# Nanobody variants against a Streptomyces STAS domain-containing protein

Target, a STAS domain-containing protein from Streptomyces: MGALWGVRLWGDFDAESIHVVERVTYEVLHSSLAPVVFDLRHVTFANTALLNHLIALRRHRRVGLIGADRLMRLMIEVSGAELPVFPDLAAALSALSADDTP

Starting nanobody, numbered sequentially along the chain: EVQLVESGGGVVQPGGSLRLSCAASGFTLSDMINYWYRQAAGIERELIASISIGGITDYVDSVKGRFTISRDNSENTMYLQMNSLRAEDTGLYYCAAENSIDGFKVEIKIIYWGQGTLVTVSS

Co-folded model of the target and the binder:
Amino acid sequence: MGALWGVRLWGDFDAESIHVVERVTYEVLHSSLAPVVFDLRHVTFANTALLNHLIALRRHRRVGLIGADRLMRLMIEVSGAELPVFPDLAAALSALSADDTP
Amino acid sequence: EVQLVESGGGVVQPGGSLRLSCAASGFTLSDMINYWYRQAAGIERELIASISIGGITDYVDSVKGRFTISRDNSENTMYLQMNSLRAEDTGLYYCAAENSIDGFKVEIKIIYWGQGTLVTVSS
Repeated sequence: MGALWGVRLWGDFDAESIHVVERVTYEVLHSSLAPVVFDLRHVTFANTALLNHLIALRRHRRVGLIGADRLMRLMIEVSGAELPVFPDLAAALSALSADDTP
Repeated sequence: EVQLVESGGGVVQPGGSLRLSCAASGFTLSDMINYWYRQAAGIERELIASISIGGITDYVDSVKGRFTISRDNSENTMYLQMNSLRAEDTGLYYCAAENSIDGFKVEIKIIYWGQGTLVTVSS
């Protein structure tokens, strides 16, 4: 049996609005160790404020993305961050639920 | 403790039937959206059937008319009746349950899933 957090974001995310995401990830970090999938399909704008937050979260949880647009994928590539992008939730569930434990 | 436990998988011949069960504990299935997924070897997990909180069912085209999702709320158990099975239905079948909470600019959901039950359709 497994669990996964899904966080769907809507609208713009920059330095002035990233606190909304920070609050959610604080709750996730304090409630379970489950992986987190961010659904970006409804994001209209995001800059390095969102990227940097996701990178920081990756240090504590397994993180995956759905619906990263071309700009977000480019920022991930340039940064060298290990933030996998999945085509849909089913793919994310399959990949993030596959633990490597012996 | 939250658990989802699938059962009812097995080996059947083409054209046969199986009934999968998904028993939930630690939460109420009817308070959540319930799903069946399947995964064939080397392929991404595929959503095949869903049942909403209100009992509305939906299916992917490849299983419509052959598979039926249902829920027994008194037993907190969901089922997948699979008829007219084909070799392409072979795979690991997972049940899942999902709840969502909306907030400002953010929707948070929690998804639970079981370990899966294997269905093999072969002659």

All structures and binding effects described here were predicted by a model, and none was measured experimentally.

## 1. I110→P

The first candidate carried I110→P in the binder's CDR3, and computed binding went down. Isoleucine had rested against target W5, whereas the proline variant could not be placed with confidence. Its neighbours had formed backbone hydrogen bonds with a target strand, a pairing that proline probably distorted. The starting design remained the reference.

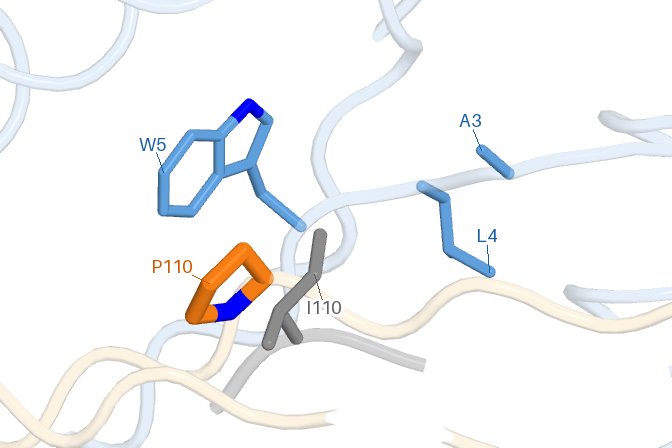
I110→P beside target A3, L4 and W5, with the old side chain in gray, the new one in orange and target residues in blue. Dashes in these pictures mark polar contacts in a single prediction; the description keeps to bonds found in a majority of the models.

## 2. K109→F

With K109→F in CDR3, computed binding went up, and this candidate became the reference. Lysine had held a positive charge close to target R8. Phenylalanine kept the backbone hydrogen bond to target G6 and added packing against R8 and V37. Elsewhere, binder E98 gained a salt bridge to target R8, and binder V106 reached target V21. Relief of charge repulsion or the added contacts could have accounted for the gain.

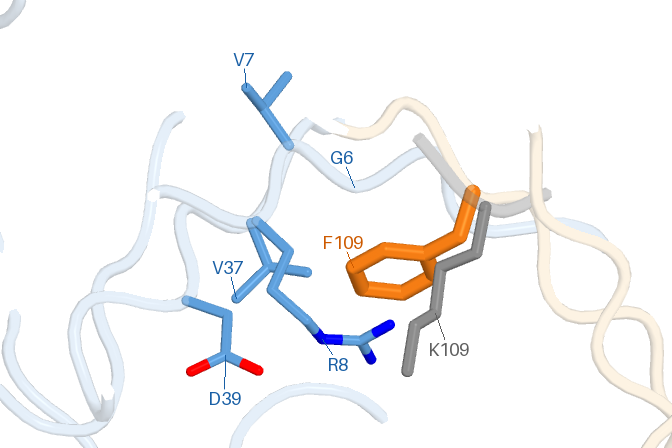
K109→F with target G6, R8, V37 and D39.

## 3. F109→S

F109→S put a small polar residue at the same position and left computed binding about level. Serine retained the backbone bond to target G6, but the ring's packing disappeared, as did the bridge between binder E98 and target R8. This suggested that removing lysine had mattered more than adding a ring. The reference kept F109.

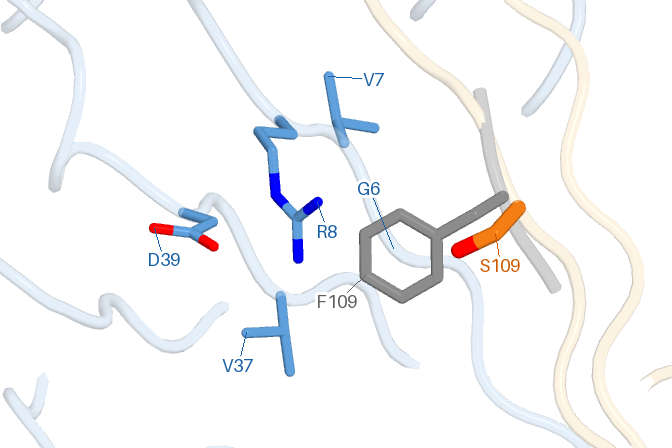
F109→S near target G6, R8 and V37.

## 4. Y112→G

Computed binding went down sharply with Y112→G, at the end of CDR3. Tyrosine had covered target M1 and A3, and the glycine variant yielded no reliable bound arrangement. Lost packing and a more flexible backbone may both have loosened this end of the paired strand. Y112 was retained.

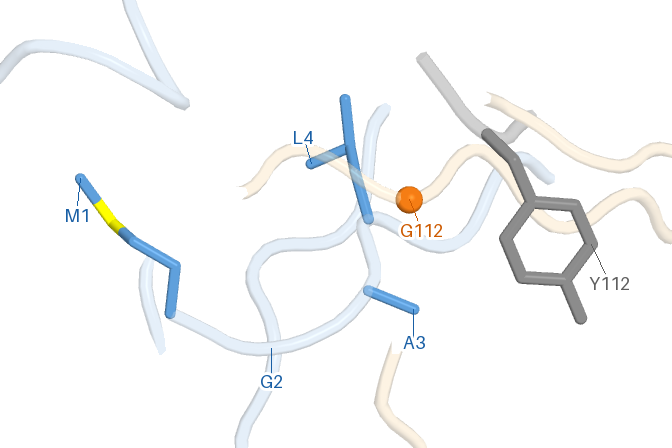
Y112→G alongside target M1, G2, A3 and L4.

## 5. E98→Q

The CDR3 substitution E98→Q made little difference to computed binding. Glutamate's salt bridge to target R8 gave way to a glancing contact with target L89, and binder F109 no longer lay against R8. As in candidate 3, the bridge appeared dispensable. The reference was unchanged.

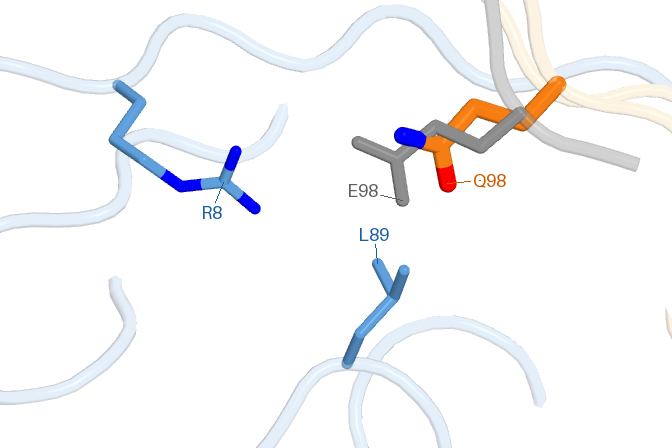
E98→Q with target R8 and L89.

## 6. V106→I

After V106→I in CDR3, computed binding stayed about the same. Both side chains met the hydrophobic patch formed by target L9 on the strand and V20, V21 and V24 on a helix. The patch seemed to accept an extra carbon without rewarding it, and V106 stayed in the reference.

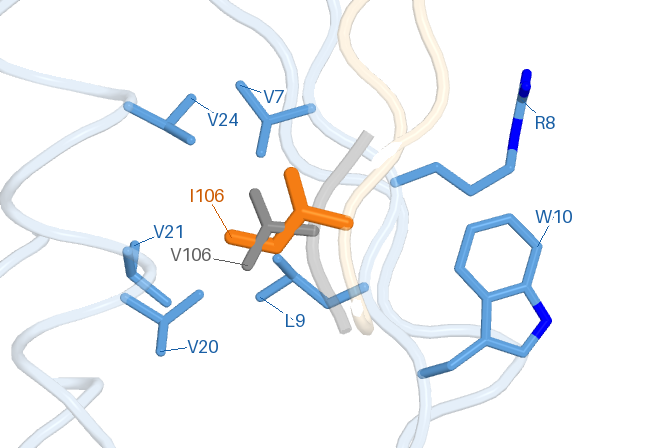
V106→I among target L9, V20, V21 and V24.

## 7. E107→Q

E107→Q removed a charge from CDR3, and computed binding went up. Glutamate had formed both a backbone hydrogen bond and a salt bridge with target R8. Glutamine preserved the backbone bond, replaced the bridge with a hydrogen bond, and lay against target R8 and W10. A neutral amide may have been easier to bury beside tryptophan, particularly with binder E98 already supplying a countercharge to R8. This candidate became the reference.

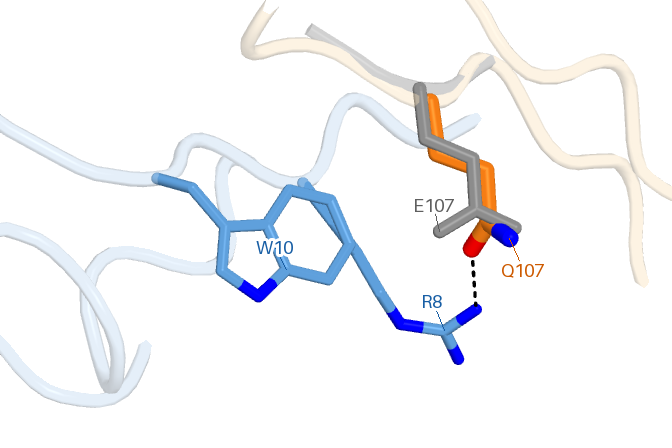
E107→Q next to target R8 and W10.

## 8. F109→W

Enlarging a CDR3 ring through F109→W sent computed binding down. In the reference, phenylalanine touched target G6, V7, R8, V37 and L89. Tryptophan kept G6 and L89 and reached L4, but left the others. Binder E98 also lost its salt bridge, and binder Y112 lost target M1. Since serine had been tolerated here, excess bulk was a likelier cause than lost ring contacts. F109 was kept.

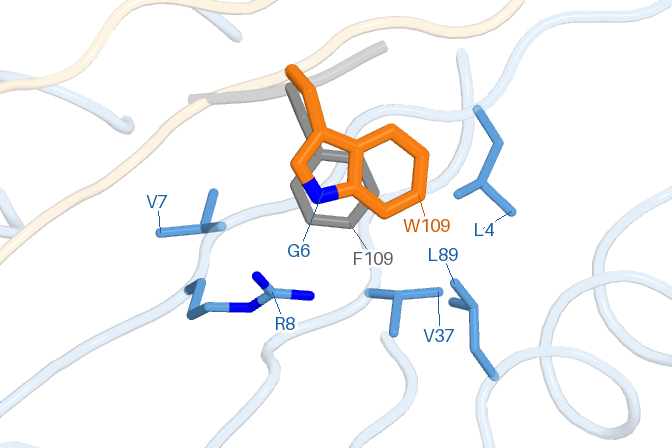
F109→W with target L4, G6, R8, V37 and L89.

## 9. I108→D

Computed binding fell when CDR3 received I108→D, so the reference stood. Isoleucine had spanned target W5 and V24, while aspartate touched only V24. Neighbouring binder F109 also drew away from target V37 and L89. A short, charged side chain was probably a poor match for this nonpolar surface, where it would shed water with little compensation.

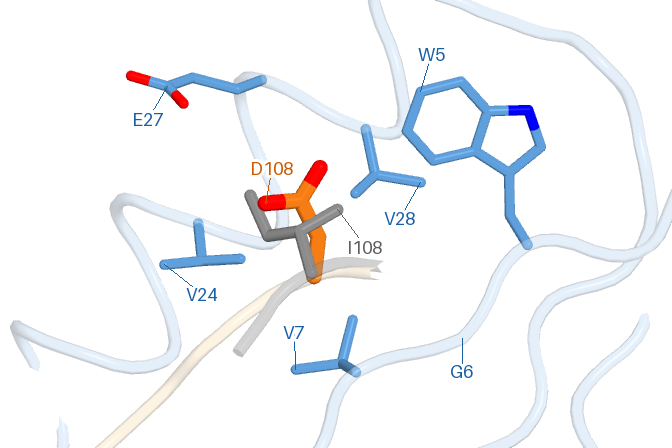
I108→D facing target W5, V24, E27 and V28.

## 10. I111→F

The candidate with I111→F in CDR3 had lower computed binding than the reference and was set aside. The backbone bond to target L4 survived, but side-chain packing moved from target L4 and L93 to L89 and L93. Binder F109 also lost target V37. The rigid ring may have been too large to settle where isoleucine had sat among these leucines.

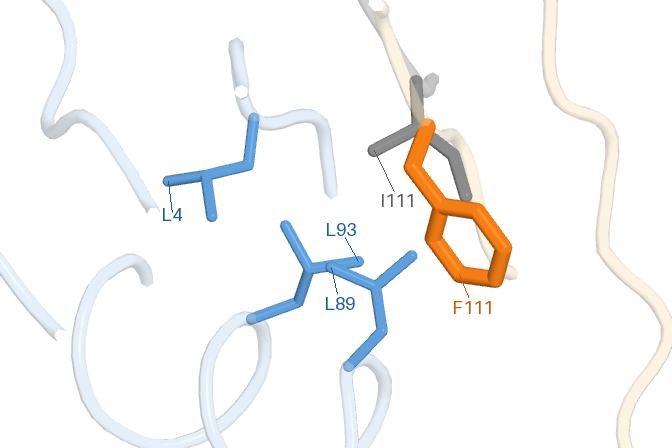
I111→F among target L4, L89 and L93.

## 11. I108→L

I108→L exchanged one isomer for another in CDR3, and computed binding rose, making this the new reference. Leucine touched target W5 and V24 just as isoleucine had, while binder F109 lost target V37. These contacts did not explain the gain, although branching farther from the backbone might have allowed a more comfortable fit.

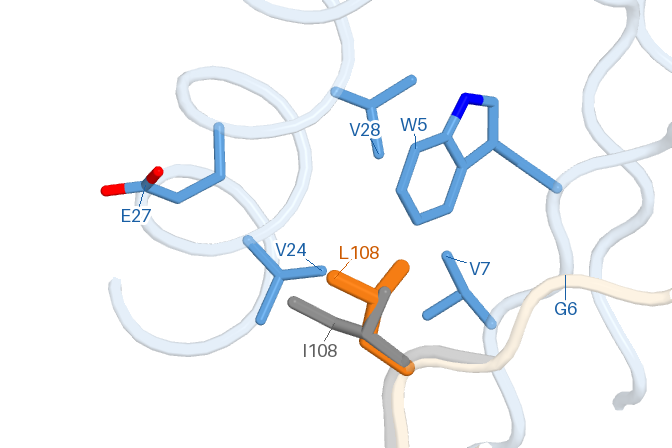
I108→L beside target W5, V24 and V28.

## 12. I111→Y

With I111→Y in CDR3, computed binding went down steeply. Tyrosine held the backbone bond to target L4 but traded packing against L4 and L93 for L89. Framework contacts also shifted: binder Q39 lost its hydrogen bond to target S94, while binder R45 gained bonds to target S94 and S97. Together with candidate 10, this suggested that aromatic rings fitted poorly, with the hydroxyl perhaps adding a burial cost. The reference kept I111.

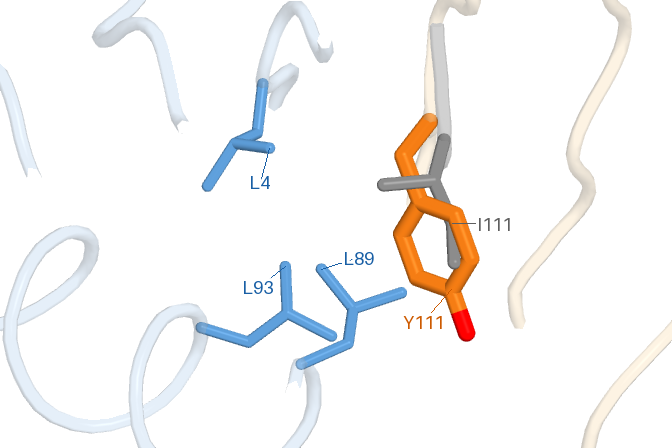
I111→Y with target L4, L89 and L93.

## 13. E98→D, V106→I and L108→I

This candidate combined E98→D, V106→I and L108→I in CDR3, and computed binding dropped far below the reference. The shorter D98 lost the bridge to target R8, I106 added target V7, and I108 still met target W5 and V24. Binder Q107 also stopped packing against R8. Reversing the favorable leucine substitution probably contributed, but the large loss could not be assigned to any one change. None was carried forward.

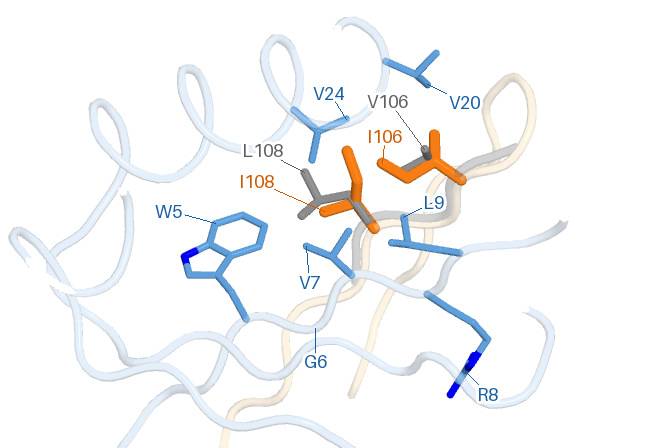
V106→I and L108→I with target W5, V7, L9, V20 and V24.

## 14. K105→T, F109→T and I110→L

Together, the CDR3 substitutions K105→T, F109→T and I110→L brought a large fall in computed binding. T105 kept the backbone bond to target W10 but lost lysine's hydrogen bond to the target D12 backbone and its packing against F13. T109 retained only the backbone bond to target G6, and L110 still touched target W5. The earlier tolerance of serine at 109 made position 105 a plausible contributor, though it was never changed alone. The reference stayed as it was.

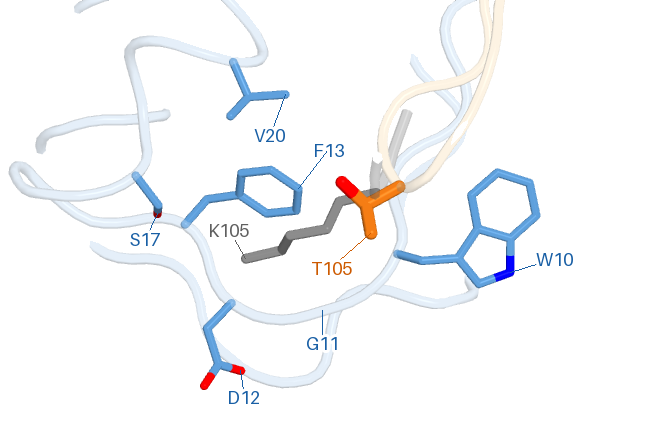
K105→T near target W10, G11, D12 and F13.

## 15. F104→H

Computed binding went down with F104→H in CDR3, and F104 was retained. Phenylalanine had only grazed target V20, and histidine made no lasting contact. Binder V106 and L108 actually gained contacts, with target F13 and V28 respectively, so the interface offered no clear explanation. An effect on the loop's shape was possible.

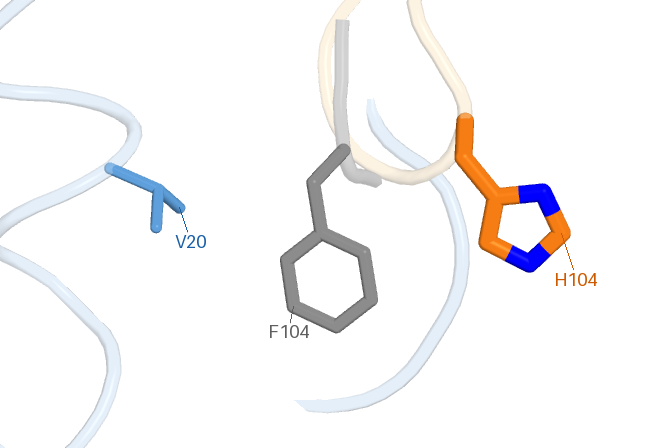
F104→H with target V20.

## 16. G54→S, I101→R and I111→L

G54→S in CDR2 came with I101→R and I111→L in CDR3, and computed binding went up. Position 54 made no stable target contact before or after. R101 formed a salt bridge with target E27, where isoleucine had lacked a steady partner. L111 kept the backbone bond to target L4 and the packing against L93, but no longer packed against L4. The new bridge was a plausible source of the gain, although no candidate isolated it. All three substitutions entered the reference.

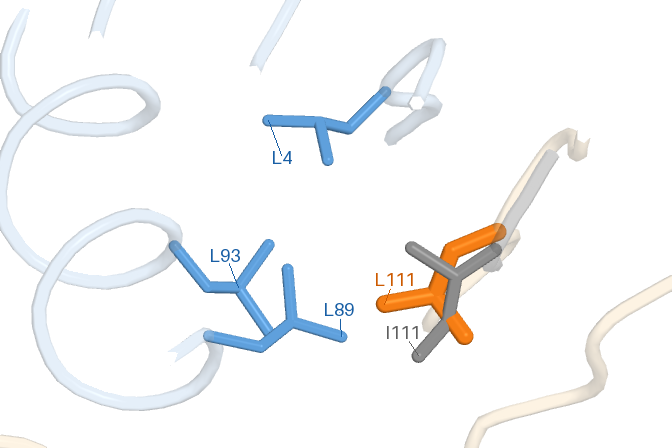
I111→L beside target L4, L89 and L93.

## 17. E98→D, L108→V and I110→F

When E98→D, L108→V and I110→F were combined in CDR3, computed binding went down by a wide margin. D98 again failed to bridge to target R8, and the smaller V108 still touched target W5 and V24. F110 spread beyond target W5 onto A3, L4 and A34, but that broader contact did not rescue the candidate. A looser fit at 108, crowding at 110 or the shortened acid could each have contributed. The reference was retained.

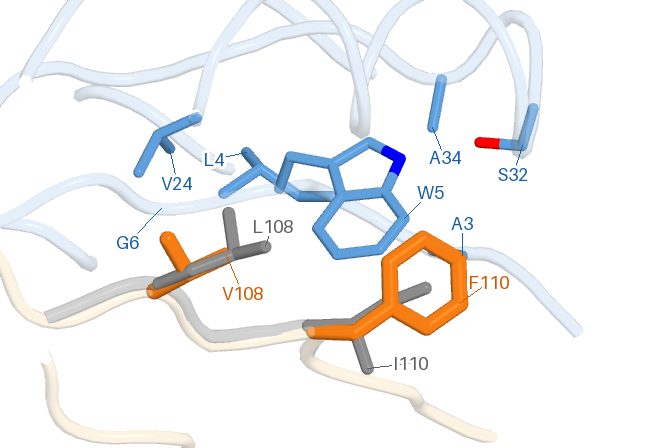
L108→V and I110→F with target A3, L4, W5, V24 and A34.

## 18. L108→A

L108→A shortened a CDR3 side chain and lowered computed binding. Leucine had rested against target W5 and V24, whereas alanine merely brushed G6 and V24. Like aspartate, it lost W5, suggesting that this position needed enough nonpolar bulk to reach both strand and helix. L108 stayed.

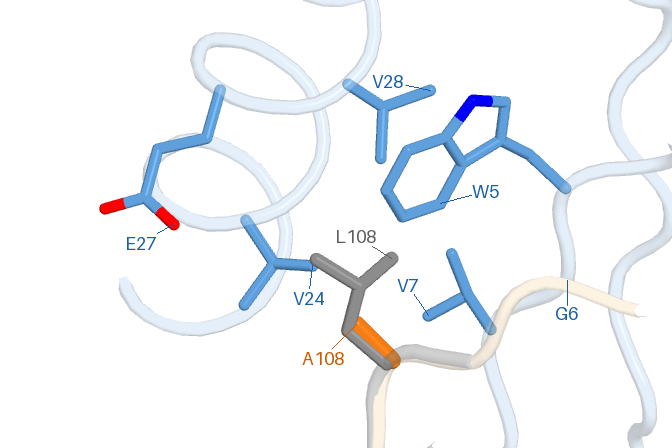
L108→A facing target W5, G6 and V24.

## The best design and what the predictions favored

Candidate 16 ranked best overall, with this sequence: EVQLVESGGGVVQPGGSLRLSCAASGFTLSDMINYWYRQAAGIERELIASISISGITDYVDSVKGRFTISRDNSENTMYLQMNSLRAEDTGLYYCAAENSRDGFKVQLFILYWGQGTLVTVSS

It carried G54→S, I101→R, E107→Q, I108→L, K109→F and I111→L. Its computed binding was far above that of the starting nanobody, and its interface was predicted with confidence.

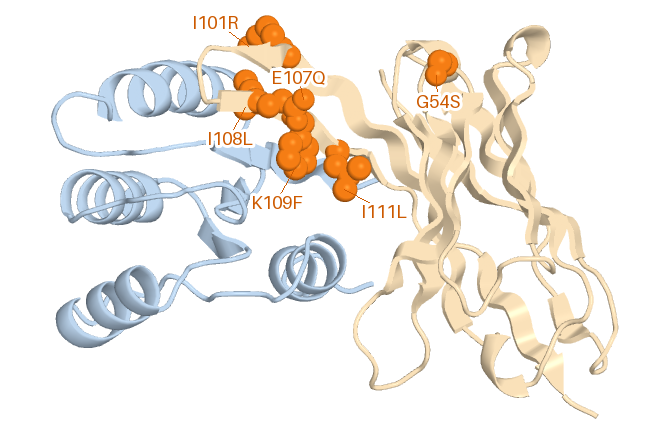
The whole final complex, with the target in pale blue, the binder in pale orange and side chains that differ from the start as orange spheres.

The predictions favored a binder that laid CDR3 along the target's strand. Binder K105, Q107, F109, L111 and framework W113 made backbone hydrogen bonds to target W10, R8, G6, L4 and G2, respectively. Between them, binder V106, L108, I110 and Y112 covered nonpolar surface, while framework Y37, R45 and W113 met the target helix around L93.

Leucine was the preferred residue at binder position 108, and valine or isoleucine served at 106. Position 111 favored an aliphatic side chain over a ring. Beside target R8, the predictions preferred glutamine at 107 and an uncharged residue no larger than phenylalanine at 109. They also supported keeping F104 and Y112. The case for K105 and for R101 opposite target E27 was less certain, because it rested on combined substitutions.

Computed binding argued against proline at 110, glycine at 112, histidine at 104, lysine or tryptophan at 109, aspartate or alanine at 108, and phenylalanine or tyrosine at 111.